# Editing a minibinder against a Malvoideae pentatricopeptide repeat-containing protein

Target sequence: MQKSRLEVDIISYSILIDGLCKAGNVEAGKELFHELSVSGLKPNVYTYSILINGFCREGLPDETYQLFRSMRDNDCLPNSCCYNATIRGFLRNSYTSKATQLLTEMVRAFLQIYQLPPYFWILSYDLMSQS

Starting binder: MSNEELVIRIPKAIVRLMVAVEHKEPKEEEEKVEELEELLIEDLDRDPQNVLPIVKVMLHSDNPVVRKVAIKMLKKVKKKIVKEEEEEEQ

Modelled complex:
Amino acid sequence: MQKSRLEVDIISYSILIDGLCKAGNVEAGKELFHELSVSGLKPNVYTYSILINGFCREGLPDETYQLFRSMRDNDCLPNSCCYNATIRGFLRNSYTSKATQLLTEMVRAFLQIYQLPPYFWILSYDLMSQS
Amino acid sequence: MSNEELVIRIPKAIVRLMVAVEHKEPKEEEEKVEELEELLIEDLDRDPQNVLPIVKVMLHSDNPVVRKVAIKMLKKVKKKIVKEEEEEEQ
């Protein structure tokens, strides 16, 4: 089954945004992200994570946090990648209180999938492959 | 609507661990990590219901030191579970 034209356009924007962020032009990446948003396309978690990581690399924790917070307003739930990048940005910039607050939020978000007894996920976790 | 909104208290040792690994002072980091690991294992023994969800989040960390600490904590829990099952079967 072929991808829709909208899905291809989102992938193309994501590649361009990623390239601009890695080239150190986060402002241009932010402008492209805005263009994507107003053009009727819906940024997905992947698109958000690219820009969040770009802001983090450039030492822009407040913009990272603003973008992270906007995800829910756009029906996009942050994944662990988004949380980790934002928390890392706060920690590197000595915003420890905000990092703790966000870590608490992350733990609460994971509680909903943690409803299973600890024996289930602990025993099924492959600890041998992690050394 | 449910008690799923339980209050989660982040142990200070977890925050200290994450700060230590981000400051990139390798020798000081190693000494702090071992100390913090011991504190976290004590926290896990005292209140596993509060600490185990946090360990699960640590397993998703981008930092390999944080993941290694989480894995060590899980190995201790798994070892206790297996030992308790063997004792009950006697």

All structures and outcomes here came from modelling, so they are plausible predictions that no experiment has checked.

## E4→F + I14→F + I81→F + E85→L

This mutant ranked far lower than the starting binder, which remained the template (the best design so far). Binder I81 had rested against target Y119, while E4, I14 and E85 had only grazed target Q115, L103 and Y119, respectively. The mutant could not be placed reliably, so no single edit could be blamed.

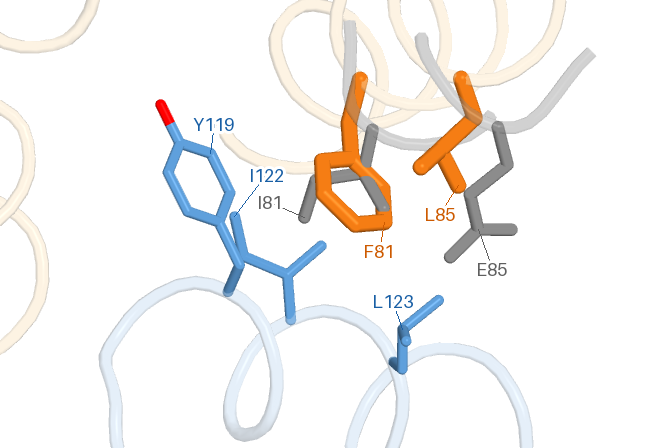
I81→F and E85→L near target Y119, I122 and L123, with old side chains gray, new ones orange and target residues blue. Each close-up shows one of several predicted models, with close polar atoms joined by dashes; only those that persist from model to model count as bonds in the text.

## V15→I

Predicted affinity increased, making this the new template. Like valine, isoleucine sat against target T100 from the binder's first helix, and its extra carbon probably filled the space better. Elsewhere, binder L6 gained a backbone hydrogen bond to target R108, and binder I8 and K56 reached target T104 and Y114.

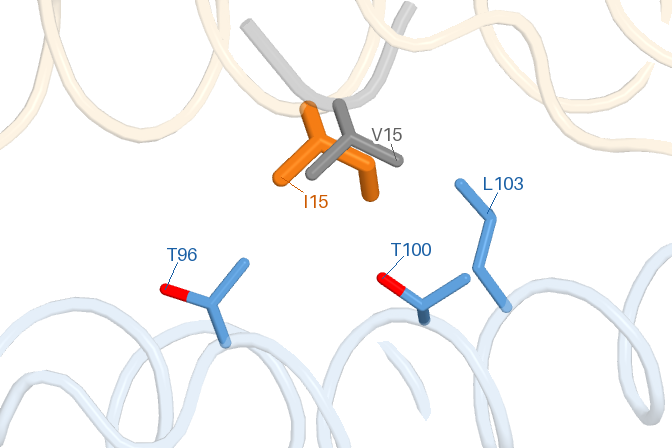
V15→I beside target T96, T100 and L103.

## P48→L + K56→M

The pair ranked much worse and was dropped. In the third helix, binder P48 had made no lasting contact, whereas K56 had lain against target Y114 and W121. No dependable binding arrangement emerged, leaving the cause unclear.

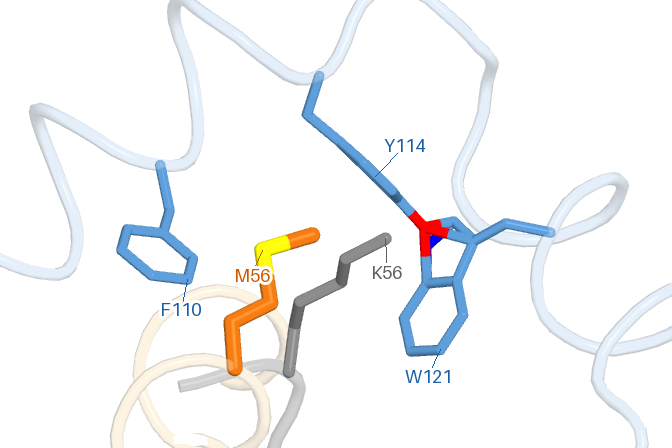
K56→M overlaid on the template's pose, near target F110, Y114 and W121.

## L6→H + I15→T + P53→G + I81→F

The ranking hardly moved, and the template stayed. As the binder shifted, T15 replaced packing against target T100 with a hydrogen bond. Binder H6 lost the bond to target R108, G53 only brushed target L111, and F81 left target Y119 and L123. New contacts from binder P11 and I14 around target L103 may have compensated.

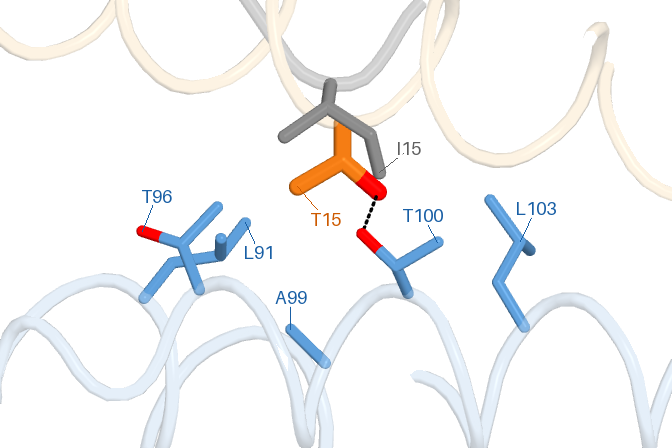
I15→T among target L91, A99, T100 and L103.

## I8→E + Q49→R + K56→M + I81→A

This mutant ranked higher, and all four edits were kept. Binder M56 met target F110 and Y114, aromatic rings that suit a flexible, uncharged chain, while R49 came just within reach of target W121. Binder position 8 let go of target T104 and V107, and position 81 of target Y119 and L123. With the binder also repositioned, credit could not be assigned.

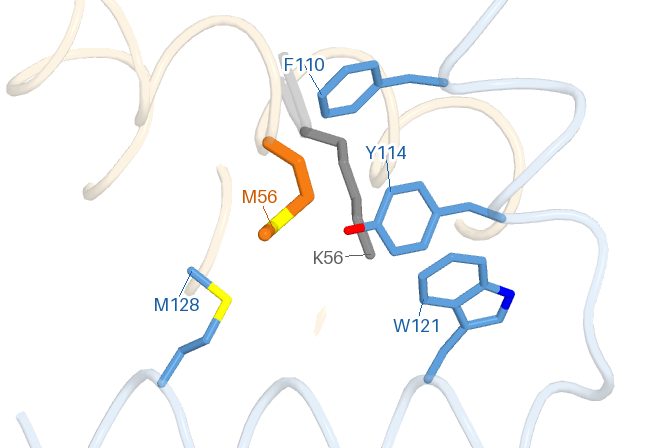
K56→M with target F110, Y114 and W121.

## I14→L + P48→L

Predicted affinity decreased sharply, so neither edit was retained. Binder L14 still touched target L103, and L48 newly reached target P118. Binder P53 lost target Y114, but other hydrophobic contacts formed, so the contacts did not explain the drop.

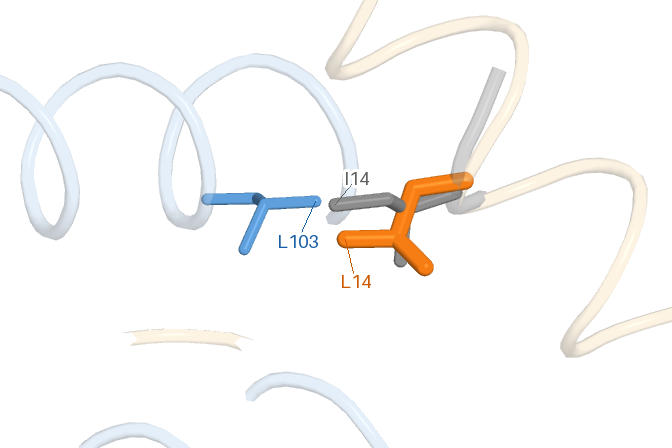
I14→L next to target L103.

## L52→S + P53→V

These edits ranked better and entered the template. Binder V53 kept proline's contacts with target F110 and L111 and traded Y114 for V107. Binder S52 only skimmed target W121, where leucine had nestled. The binder shifted, bringing its L74 and V77 against target I122. A smaller residue at 52 may have allowed this, or valine may have fitted the hydrophobic patch better.

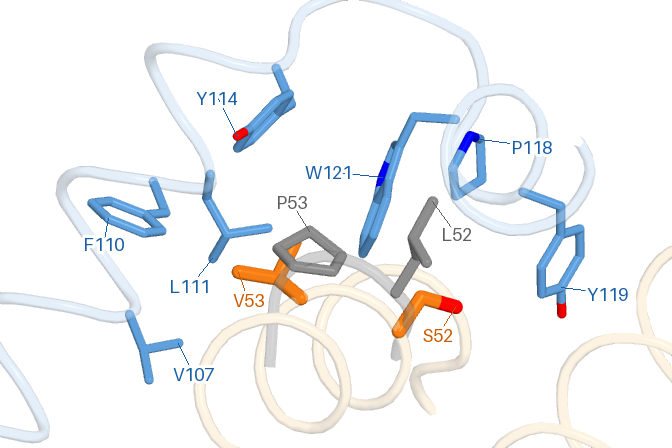
L52→S and P53→V facing target V107, F110, L111 and W121.

## M56→I + E84→Q

Predicted affinity was essentially unchanged, and the template stood. Binder I56 held target Y114 and exchanged W121 for F110 and I122, suggesting that another hydrophobic shape could serve here. Binder Q84 lost glutamate's hydrogen bond to target Y119.

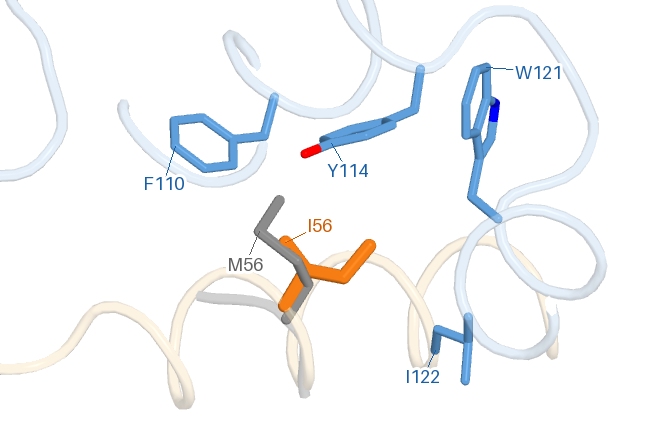
M56→I among target F110, Y114, W121 and I122.

## I15→K + I71→A + K78→S + E84→L

The mutant ranked far lower and was discarded, with no trustworthy pose to inspect. Binder I15 had fitted against target A99, T100 and L103, where a charge might be hard to bury. However, the other edits also replaced binder residues touching the target: I71 lightly at L127, K78 at L123 and E84 at Y119.

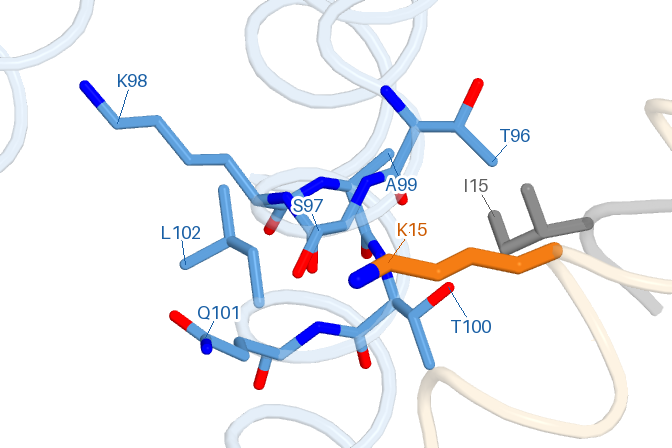
I15→K superimposed on the template's pose, near target A99 and T100.

## R49→Y

Tyrosine ranked about level with arginine, which stayed. Binder R49 had by now been hydrogen bonding to the backbone of target L111 and Y114. Tyrosine bonded to the target's Q115 backbone instead and still leaned on L111 and P118, so a positive charge seemed unnecessary here.

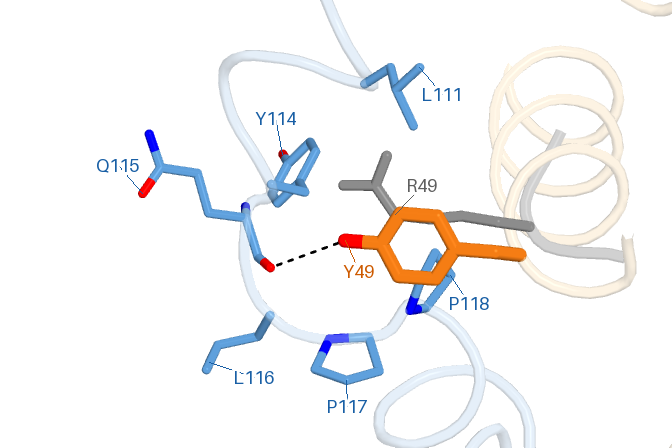
R49→Y alongside target L111, Y114, Q115 and P118.

## I54→V + A81→G

Trimming these side chains made little difference to the ranking, and the template was retained. Binder V54 still reached target V107, while G81 gave up alanine's contacts with target Y119 and L123. Neither deleted carbon appeared essential.

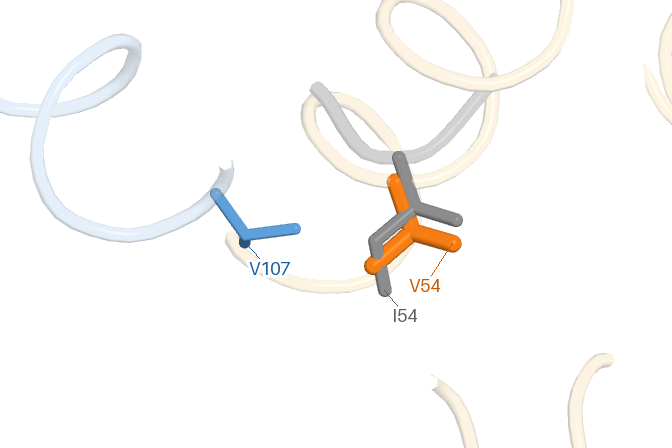
I54→V against target V107.

## R49→H + L74→V

This pair ranked much like the template and was not adopted. Binder H49 kept the hydrogen bond to target Y114's backbone and the packing against L111, again suggesting tolerance for other polar side chains. The shorter binder V74 held target I122 and Y125 but lost L127.

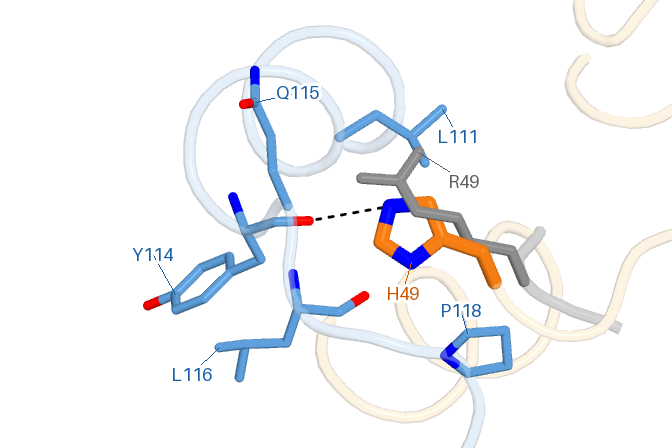
R49→H near target L111, Y114 and P118.

## V19→A + S52→M

Predicted affinity decreased, and the edits were set aside. Binder A19 lost a faint contact with target L91. Binder M52 pressed against target W121, while binder V53 lost target V107 and binder L74 and V77 lost target I122. Bulk at 52 may have held these surfaces apart, though it was not tested alone.

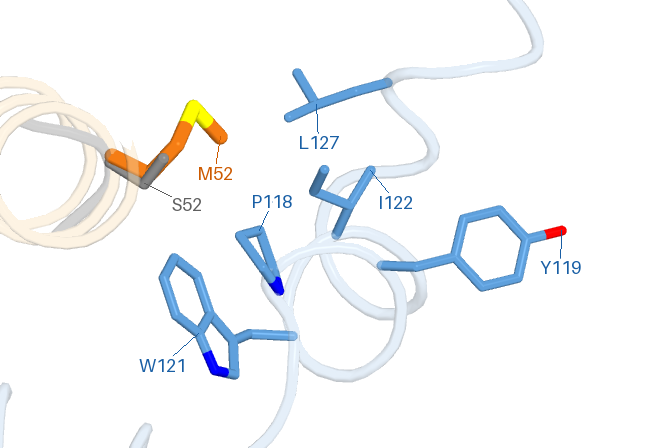
S52→M beside target P118, W121 and I122.

## P48→L + H60→E

The mutant ranked higher and became the template. Binder E60 preserved the backbone hydrogen bond to target N84 and added bonds to target S80 and Y125, whose hydroxyls suit a carboxylate. Binder position 48 moved from target Y119 to P118. P48→L had appeared in two much worse mutants, so E60 was the likelier contributor, although the surrounding sequence had also changed.

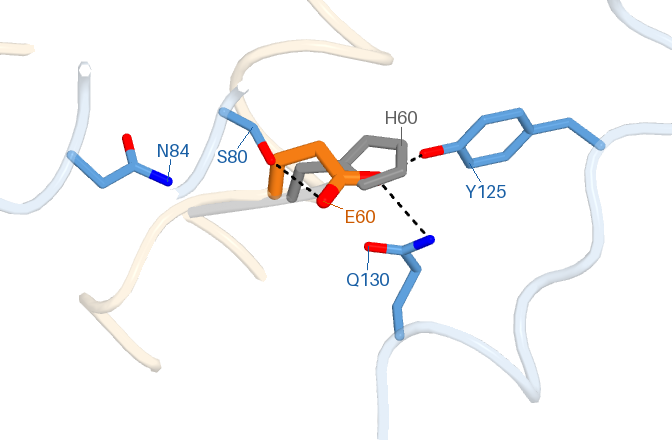
H60→E with target S80, N84 and Y125.

## K12→P + D62→E

A steep fall in predicted affinity ruled this pair out, and the model found no convincing pose. Binder K12 had touched target T100, and D62, in a loop, had formed a salt bridge with target R88. Proline may have distorted the first helix, or the longer acid may have misaligned that bridge.

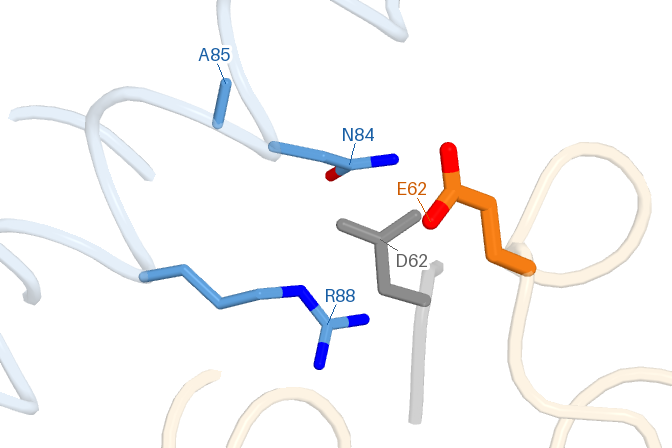
D62→E near target N84 and R88.

## S52→L + A81→I

Restoring these two starting residues ranked far worse, so serine and alanine stayed. Binder L52 traded target W121 for I122, and I81 traded target P118 for Y119 and I122. The binder shifted, and its R49 lost the hydrogen bonds to the target's L111 and Y114 backbone. The added bulk probably no longer fitted the arrangement that the other edits had established.

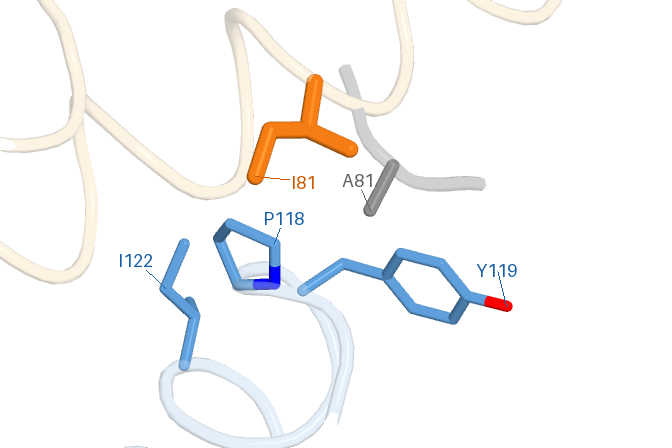
A81→I facing target P118, Y119 and I122.

## E22→R + M56→D

This mutant ranked far lower, had no reliable placement and was rejected. Binder M56 had been surrounded by target Y114, W121, I122 and Y125, probably a poor home for a short, charged aspartate. Binder E22 had lain at the edge of target L91 and R92, where arginine could meet a like charge. Either edit could have been responsible.

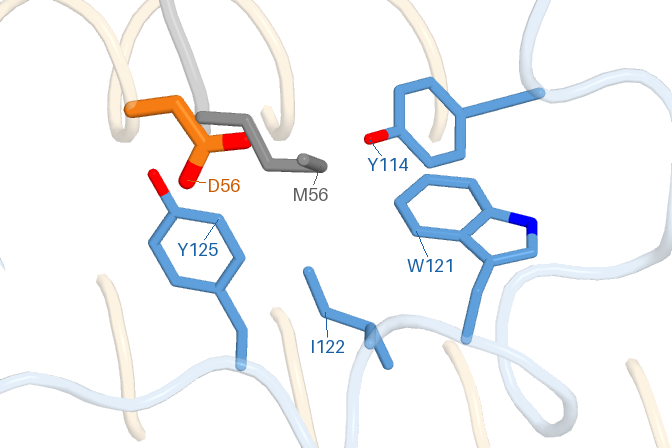
M56→D laid onto the template's pose, among target Y114, W121, I122 and Y125.

## What the target wants from a binder

The best design carried I8→E + V15→I + P48→L + Q49→R + L52→S + P53→V + K56→M + I81→A + H60→E. It ranked far higher than the starting binder, and its interface was modelled with confidence.

Final binder: MSNEELVERIPKAIIRLMVAVEHKEPKEEEEKVEELEELLIEDLDRDLRNVSVIVMVMLESDNPVVRKVAIKMLKKVKKKAVKEEEEEEQ

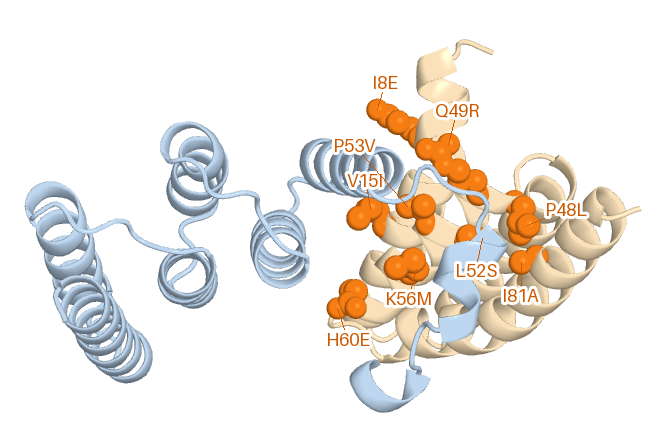
The final complex, with the target pale blue, the binder pale orange and side chains that differ from the start as orange spheres.

The predictions favored a largely hydrophobic interface. In the binder's first helix, I15 covered target L91, A99, T100 and L103, and was the only edit to improve the ranking on its own. In the third, medium-sized nonpolar residues at 53, 54, 56 and 57 covered the target surface from M106 to Y125, notably V107, F110, Y114 and W121. In the fourth, binder L74 and K78 met target I122.

Around that core, the predictions favored a hydrogen-bond donor at binder 49 for the backbone near target Y114, glutamate at binder 60 for target S80 and Y125, and aspartate at binder 62 for target R88. Small residues suited binder 52 and 81 in the final arrangement.

They argued against renewed bulk at binder 52 and 81, lysine at 15, aspartate at 56, arginine at 22 and proline at 12. Each of those was tested alongside other edits, so these warnings remain inferences.